# Side-chain swaps in an antibody Fv against 6-carboxytetrahydropterin synthase

The starting design is an antibody Fv that sits across helices and neighbouring loops of 6-carboxytetrahydropterin synthase from Algoriphagus, using all six CDRs.

Target sequence: MISLTKKIEFEAAHRLSNYQGSCSEIHGHTYKLAATVGGMIDPDTDMILDFKTLKSILQLSVLDPLDHALILKENPENRRIFSAYTGKITWMQSEPTSERMIEWMAKKITALLPSTIELIELHLHETSGSFTTWKNIRG

Starting design: VH: QVQLVQSGAEVKKPGSSVKVSCKASGYTFTNYPINWVRQAPGQGLEWMGRVNPYNGDTDYAEKFKKRVTITADKSTSTAYMELSSLRSEDTAVYYCARLDVGEEVIWYWGQGTLVTVSS VL: EIVLTQSPDFQSVTPKEKVTITCSANSAVYNLYWYQQKPDQSPKLWVHGISRLASGVPSRFSGSGSGTDFTLTINSLEAEDAATYYCHHLFEDPQTFGGGTKVEIK

Every structure and binding effect described here is a computational prediction, with no measurement behind it. Numbering runs sequentially along each chain, and binder residues are marked VH or VL.

VH P33 lies against target D64, and VH Y54 against target H68 and K88. CDR-H3 reaches target L60 and the helix running through K107 to L112. VL F91 covers the target helix around I57, while CDR-L1 and CDR-L2 meet the target loops around L49 and S115.

## VH G102→P

Carrying VH G102→P, the Fv is predicted to be a weaker binder than the starting design. This CDR-H3 glycine only grazes target K107, K108 and A111, and proline grazes just the lysines. Farther away, VL Y30 loses its hydrogen bond to target T45, and VL E92 no longer sits near the like charge of target D50. Proline restricts the backbone, so it may reshape the loop and shift how the Fv sits. The start remains the working design.

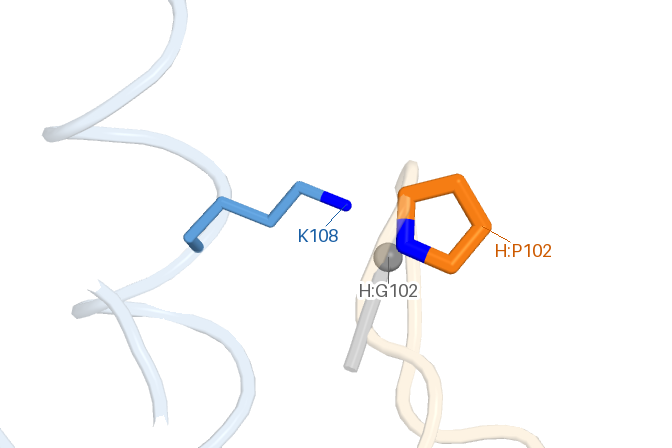
VH G102→P beside target K108, with the old residue in gray, the new one in orange and the target in blue. The close-ups each come from a single predicted structure, whose polar contacts are dashed; the text goes by what most predictions agree on, which may be fewer bonds.

## VH G102→L + VL S51→V

The binder bearing VH G102→L + VL S51→V is predicted to engage the target far less tightly than the working design does. No reliable bound structure emerges. Leucine adds bulk near target K108, and valine removes the CDR-L2 hydroxyl at a position that hydrogen-bonds to target S115. Either could be responsible, and neither is kept.

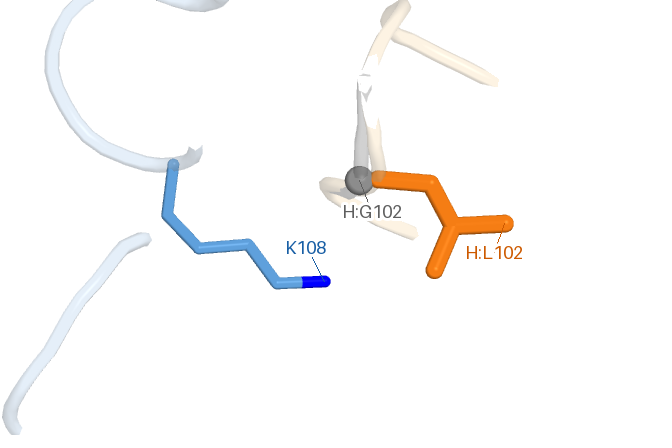
VH G102→L beside target K108.

## VL F91→I

The predicted effect of VL F91→I on binding, judged against the working design, is a reduction. The CDR-L3 phenylalanine rests on target T53, S56, I57, L60 and L112, with a backbone hydrogen bond to S56. Isoleucine gives up target S56 and L60, and among other shifts, VL Y30 loses its bond to target T45. The smaller, branched side chain seems unable to span this patch, so phenylalanine stays.

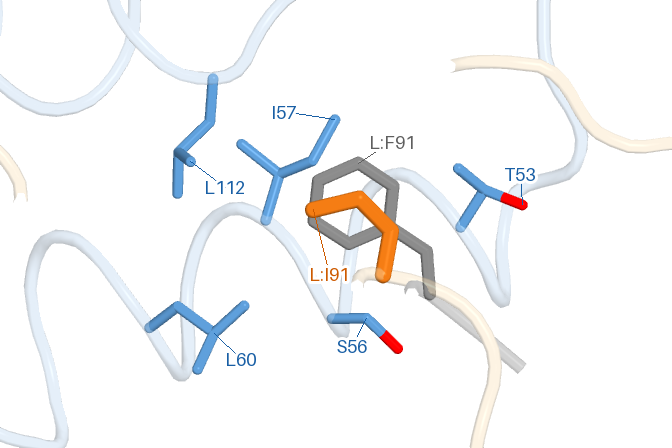
VL F91→I with target T53, S56, I57, L60 and L112.

## VL S51→T

With VL S51→T, modelled binding holds steady. Threonine hydrogen-bonds to target S115 just as serine does, which suggests that an extra methyl is tolerated here alongside the hydroxyl. The working design keeps serine.

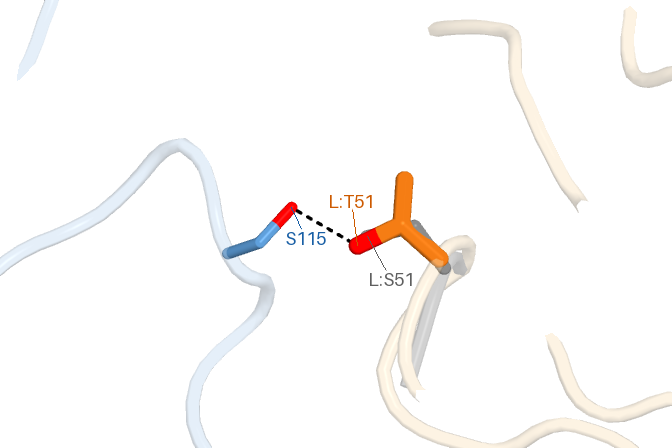
VL S51→T beside target S115.

## VH N31→S

Carrying VH N31→S, the Fv is expected to be a stronger binder than the working design. The CDR-H1 asparagine leans on target P65 and K88 and hydrogen-bonds to T90. Serine only brushes these and the neighbouring target D64 and I89. The contacts do not explain the gain, though a smaller side chain may be easier to accommodate. This swap is carried forward.

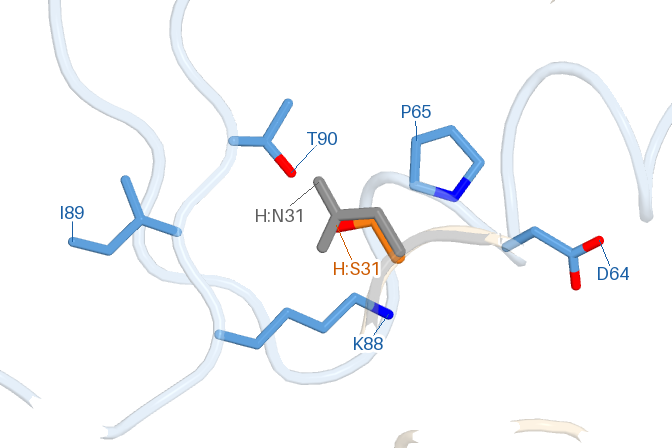
VH N31→S among target D64, P65, K88, I89 and T90.

## VH V105→I

The binder bearing VH V105→I is expected to engage the target about as tightly as the working design does. Valine in CDR-H3 touches target A111, and isoleucine extends that hydrophobic contact to L112. The added reach brings no clear benefit, so valine stays.

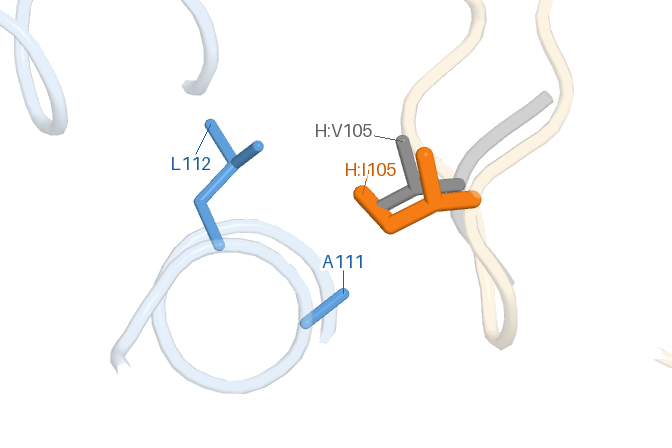
VH V105→I beside target A111 and L112.

## VH P33→F + VL L90→N

The computed effect of VH P33→F + VL L90→N on binding, relative to the working design, is a large reduction. Beforehand, the CDR-H1 proline sits against target D64 and the CDR-L3 leucine lightly touches target L60. The variant cannot be placed with confidence. A large ring may crowd the aspartate, or a polar amide may suit the leucine's surroundings poorly, but the two effects cannot be separated. Both swaps are dropped.

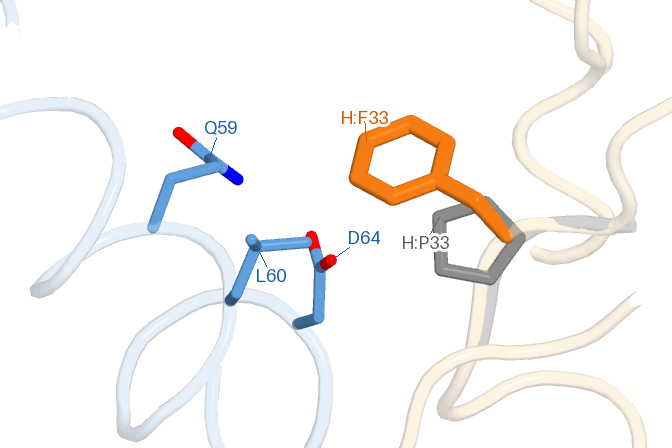
VH P33→F overlaid on the earlier design's pose, near target Q59, L60 and D64.

## VH V101→D

With VH V101→D, modelled binding drops sharply. This CDR-H3 valine nestles against target K108 and L112, and its backbone hydrogen-bonds to K108. Aspartate yields no trustworthy bound structure. A nearby lysine might look like a good partner, but the likely problem is the cost of burying a charge against leucine and the lysine's hydrocarbon stem. Valine is retained.

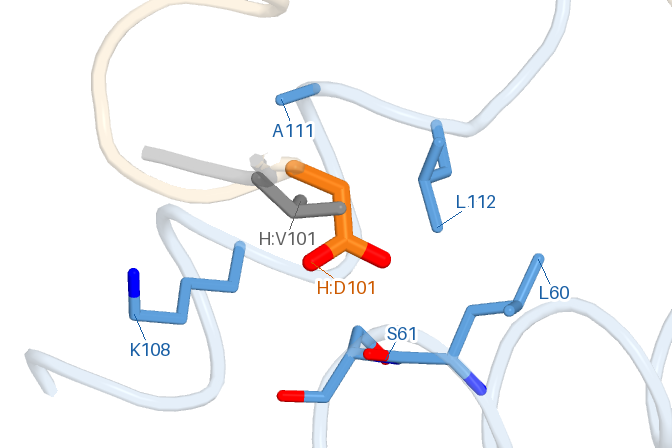
VH V101→D overlaid on the earlier design's pose, among target L60, S61, K108, A111 and L112.

## VH V101→H

Carrying VH V101→H, the Fv is predicted to be a much weaker binder than the working design. Histidine still meets target K108 and L112, reaches S61 and hydrogen-bonds to the L60 backbone, while VH S31 gains contact with target P65. However, the backbone bond to target K108 is gone. Together with the aspartate result, this suggests a site suited to a compact, nonpolar side chain, and valine stays.

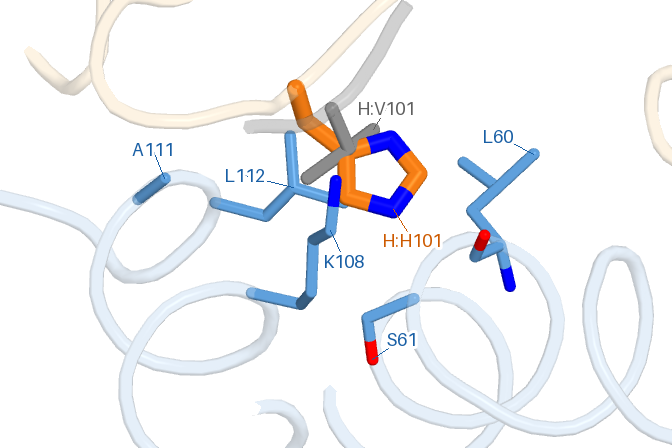
VH V101→H among target L60, S61, K108, A111 and L112.

## VH E103→P

The binder bearing VH E103→P is predicted to hold the target far less tightly than the working design does. This glutamate forms a salt bridge with target K107 in the starting design, but by now only skims K107 and A111. The proline variant has no dependable placement. With so little direct contact to lose, distortion of the CDR-H3 backbone is a plausible cause. The swap is discarded.

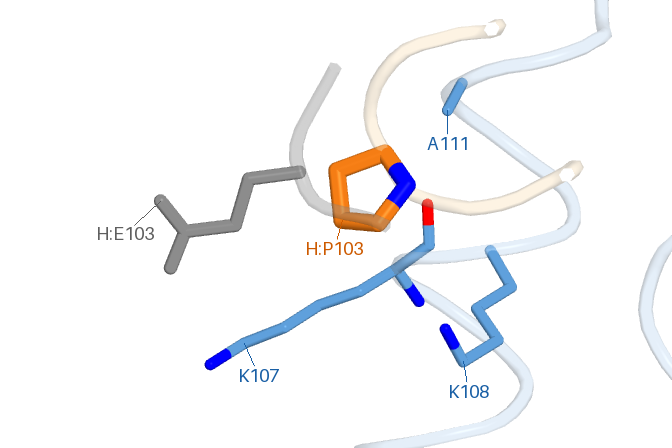
VH E103→P overlaid on the earlier design's pose, near target K107, K108 and A111.

## VH Y54→K + VL G49→Q

The predicted effect of VH Y54→K + VL G49→Q on binding, against the working design, is a steep reduction. The CDR-H2 tyrosine lies along target H68 and K88, and the CDR-L2 glycine bonds through its backbone to target S115. Where the variant sits is uncertain. Lysine could repel target K88, and glutamine could obstruct the close backbone approach, but neither is tested alone. Neither is kept.

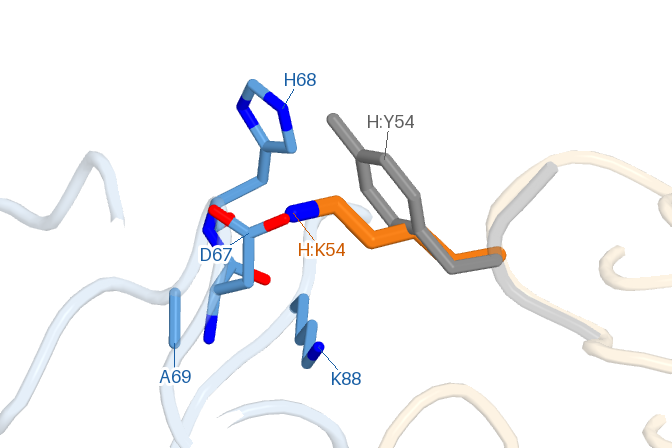
VH Y54→K overlaid on the earlier design's pose, near target D67, H68, A69 and K88.

## VL Y30→F

With VL Y30→F, modelled binding rises above that of the working design. The CDR-L1 tyrosine hydrogen-bonds to target T45 and rests on L49 and D50. Phenylalanine gives up that bond but lies against target T45, M47, L49, D50 and T53. VL R52 also gains a hydrogen bond to the target P114 backbone. Without its hydroxyl, the ring apparently settles better into this partly hydrophobic patch. The swap joins VH N31→S in the working design.

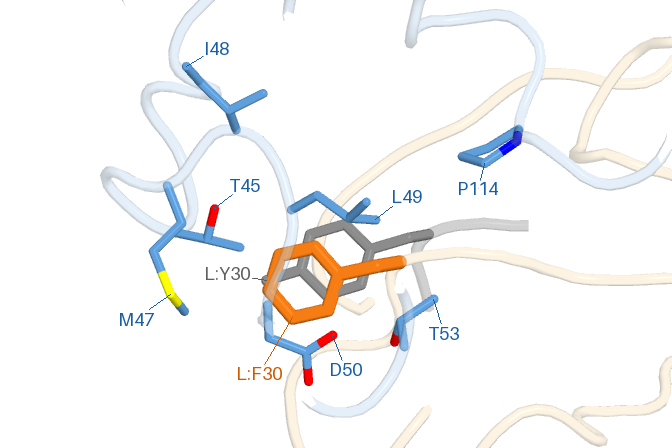
VL Y30→F with target T45, M47, I48, L49, D50, T53 and P114.

## VH I106→N + VL Y33→W

Carrying VH I106→N + VL Y33→W, the Fv is predicted to be a stronger binder than the working design. VH position 106, in CDR-H3, makes no lasting target contact with either side chain. In CDR-L1, tyrosine scarcely reaches target L112, whereas the larger tryptophan presses against it. VH Y32 also gains contact with target P65, and VH L99 with target L60. The tryptophan offers the more visible explanation, but the asparagine could act indirectly, so the credit belongs to the pair. Both are carried forward.

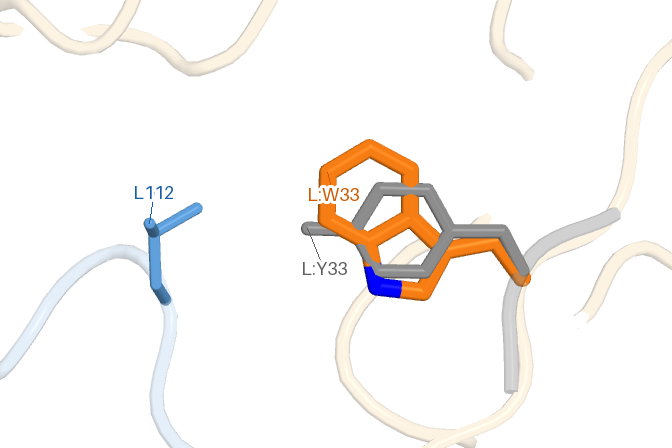
VL Y33→W beside target L112.

## VH V105→Y

The binder bearing VH V105→Y is expected to engage the target far less tightly than the working design does. Valine now touches both target A111 and L112. Tyrosine keeps these and adds a hydrogen bond to the target K108 backbone, while VH T28 gains contact with target I89 and VL F91 a backbone bond to target S56. These gains do not explain the loss. Since isoleucine is tolerated in an earlier variant, the ring may simply be too large. Valine stays.

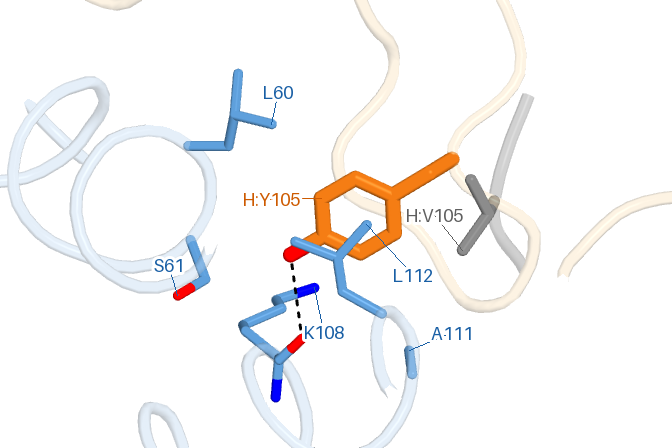
VH V105→Y among target L60, S61, K108, A111 and L112.

## VH G102→Q

The computed effect of VH G102→Q on binding, judged against the working design, is neutral. Glycine just brushes target K108, and glutamine hydrogen-bonds to it, but VL R52 loses its bond to the target P114 backbone. The changes may offset each other. This position can evidently take a flexible polar side chain, though the working design keeps glycine.

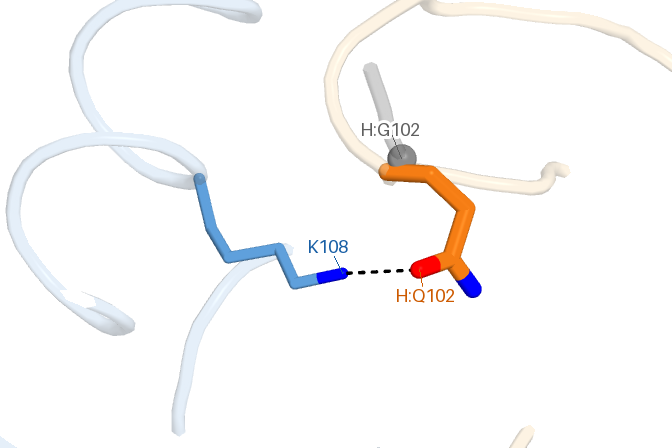
VH G102→Q beside target K108.

## VH N31→S + VH I106→N + VL Y30→F + VL Y33→W

The best design overall carries these four swaps. It is predicted to bind far better than the start, and its interface is modelled with confidence.

Final design: VH: QVQLVQSGAEVKKPGSSVKVSCKASGYTFTSYPINWVRQAPGQGLEWMGRVNPYNGDTDYAEKFKKRVTITADKSTSTAYMELSSLRSEDTAVYYCARLDVGEEVNWYWGQGTLVTVSS VL: EIVLTQSPDFQSVTPKEKVTITCSANSAVFNLWWYQQKPDQSPKLWVHGISRLASGVPSRFSGSGSGTDFTLTINSLEAEDAATYYCHHLFEDPQTFGGGTKVEIK

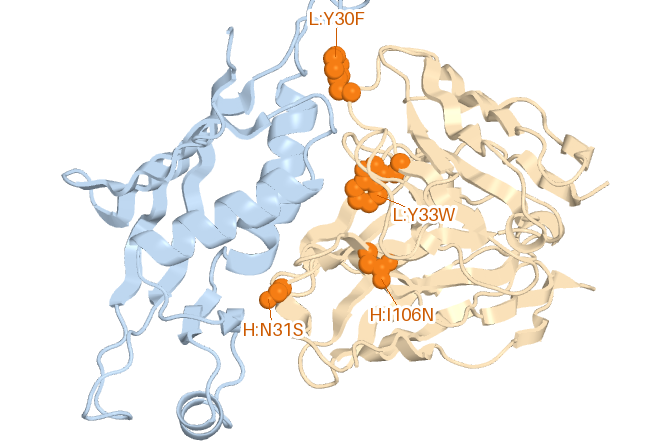
The whole final complex, with the target in pale blue, the binder in pale orange and the side chains that differ from the start as orange spheres.

## What this target wants from a binder

The predictions favor a hydrophobic centre over target I57, L60, A111 and L112. VL supplies aromatics: F91 spans the target's T53 to L60 stretch, and W33, introduced together with VH N106, reaches target L112. VH supplies aliphatic side chains at L99, V101 and V105. Beside target M47 and L49, phenylalanine is preferred to tyrosine at VL 30.

Around that centre, the favored design keeps hydrogen bonds from VL N31, G49, S51 and R52 to the target's L112 to S115 segment, and from VH T28 to the target I89 backbone. It also keeps the salt bridge between VL E92 and target K52, although most of these polar contacts are never tested individually. Serine is preferred to asparagine at VH 31, and either serine or threonine serves at VL 51.

The predictions argue against proline at VH 102 or 103, aspartate or histidine at VH 101, tyrosine at VH 105 and isoleucine at VL 91. On this surface, they favor a side chain of suitable size and polarity over one that merely adds a hydrogen bond.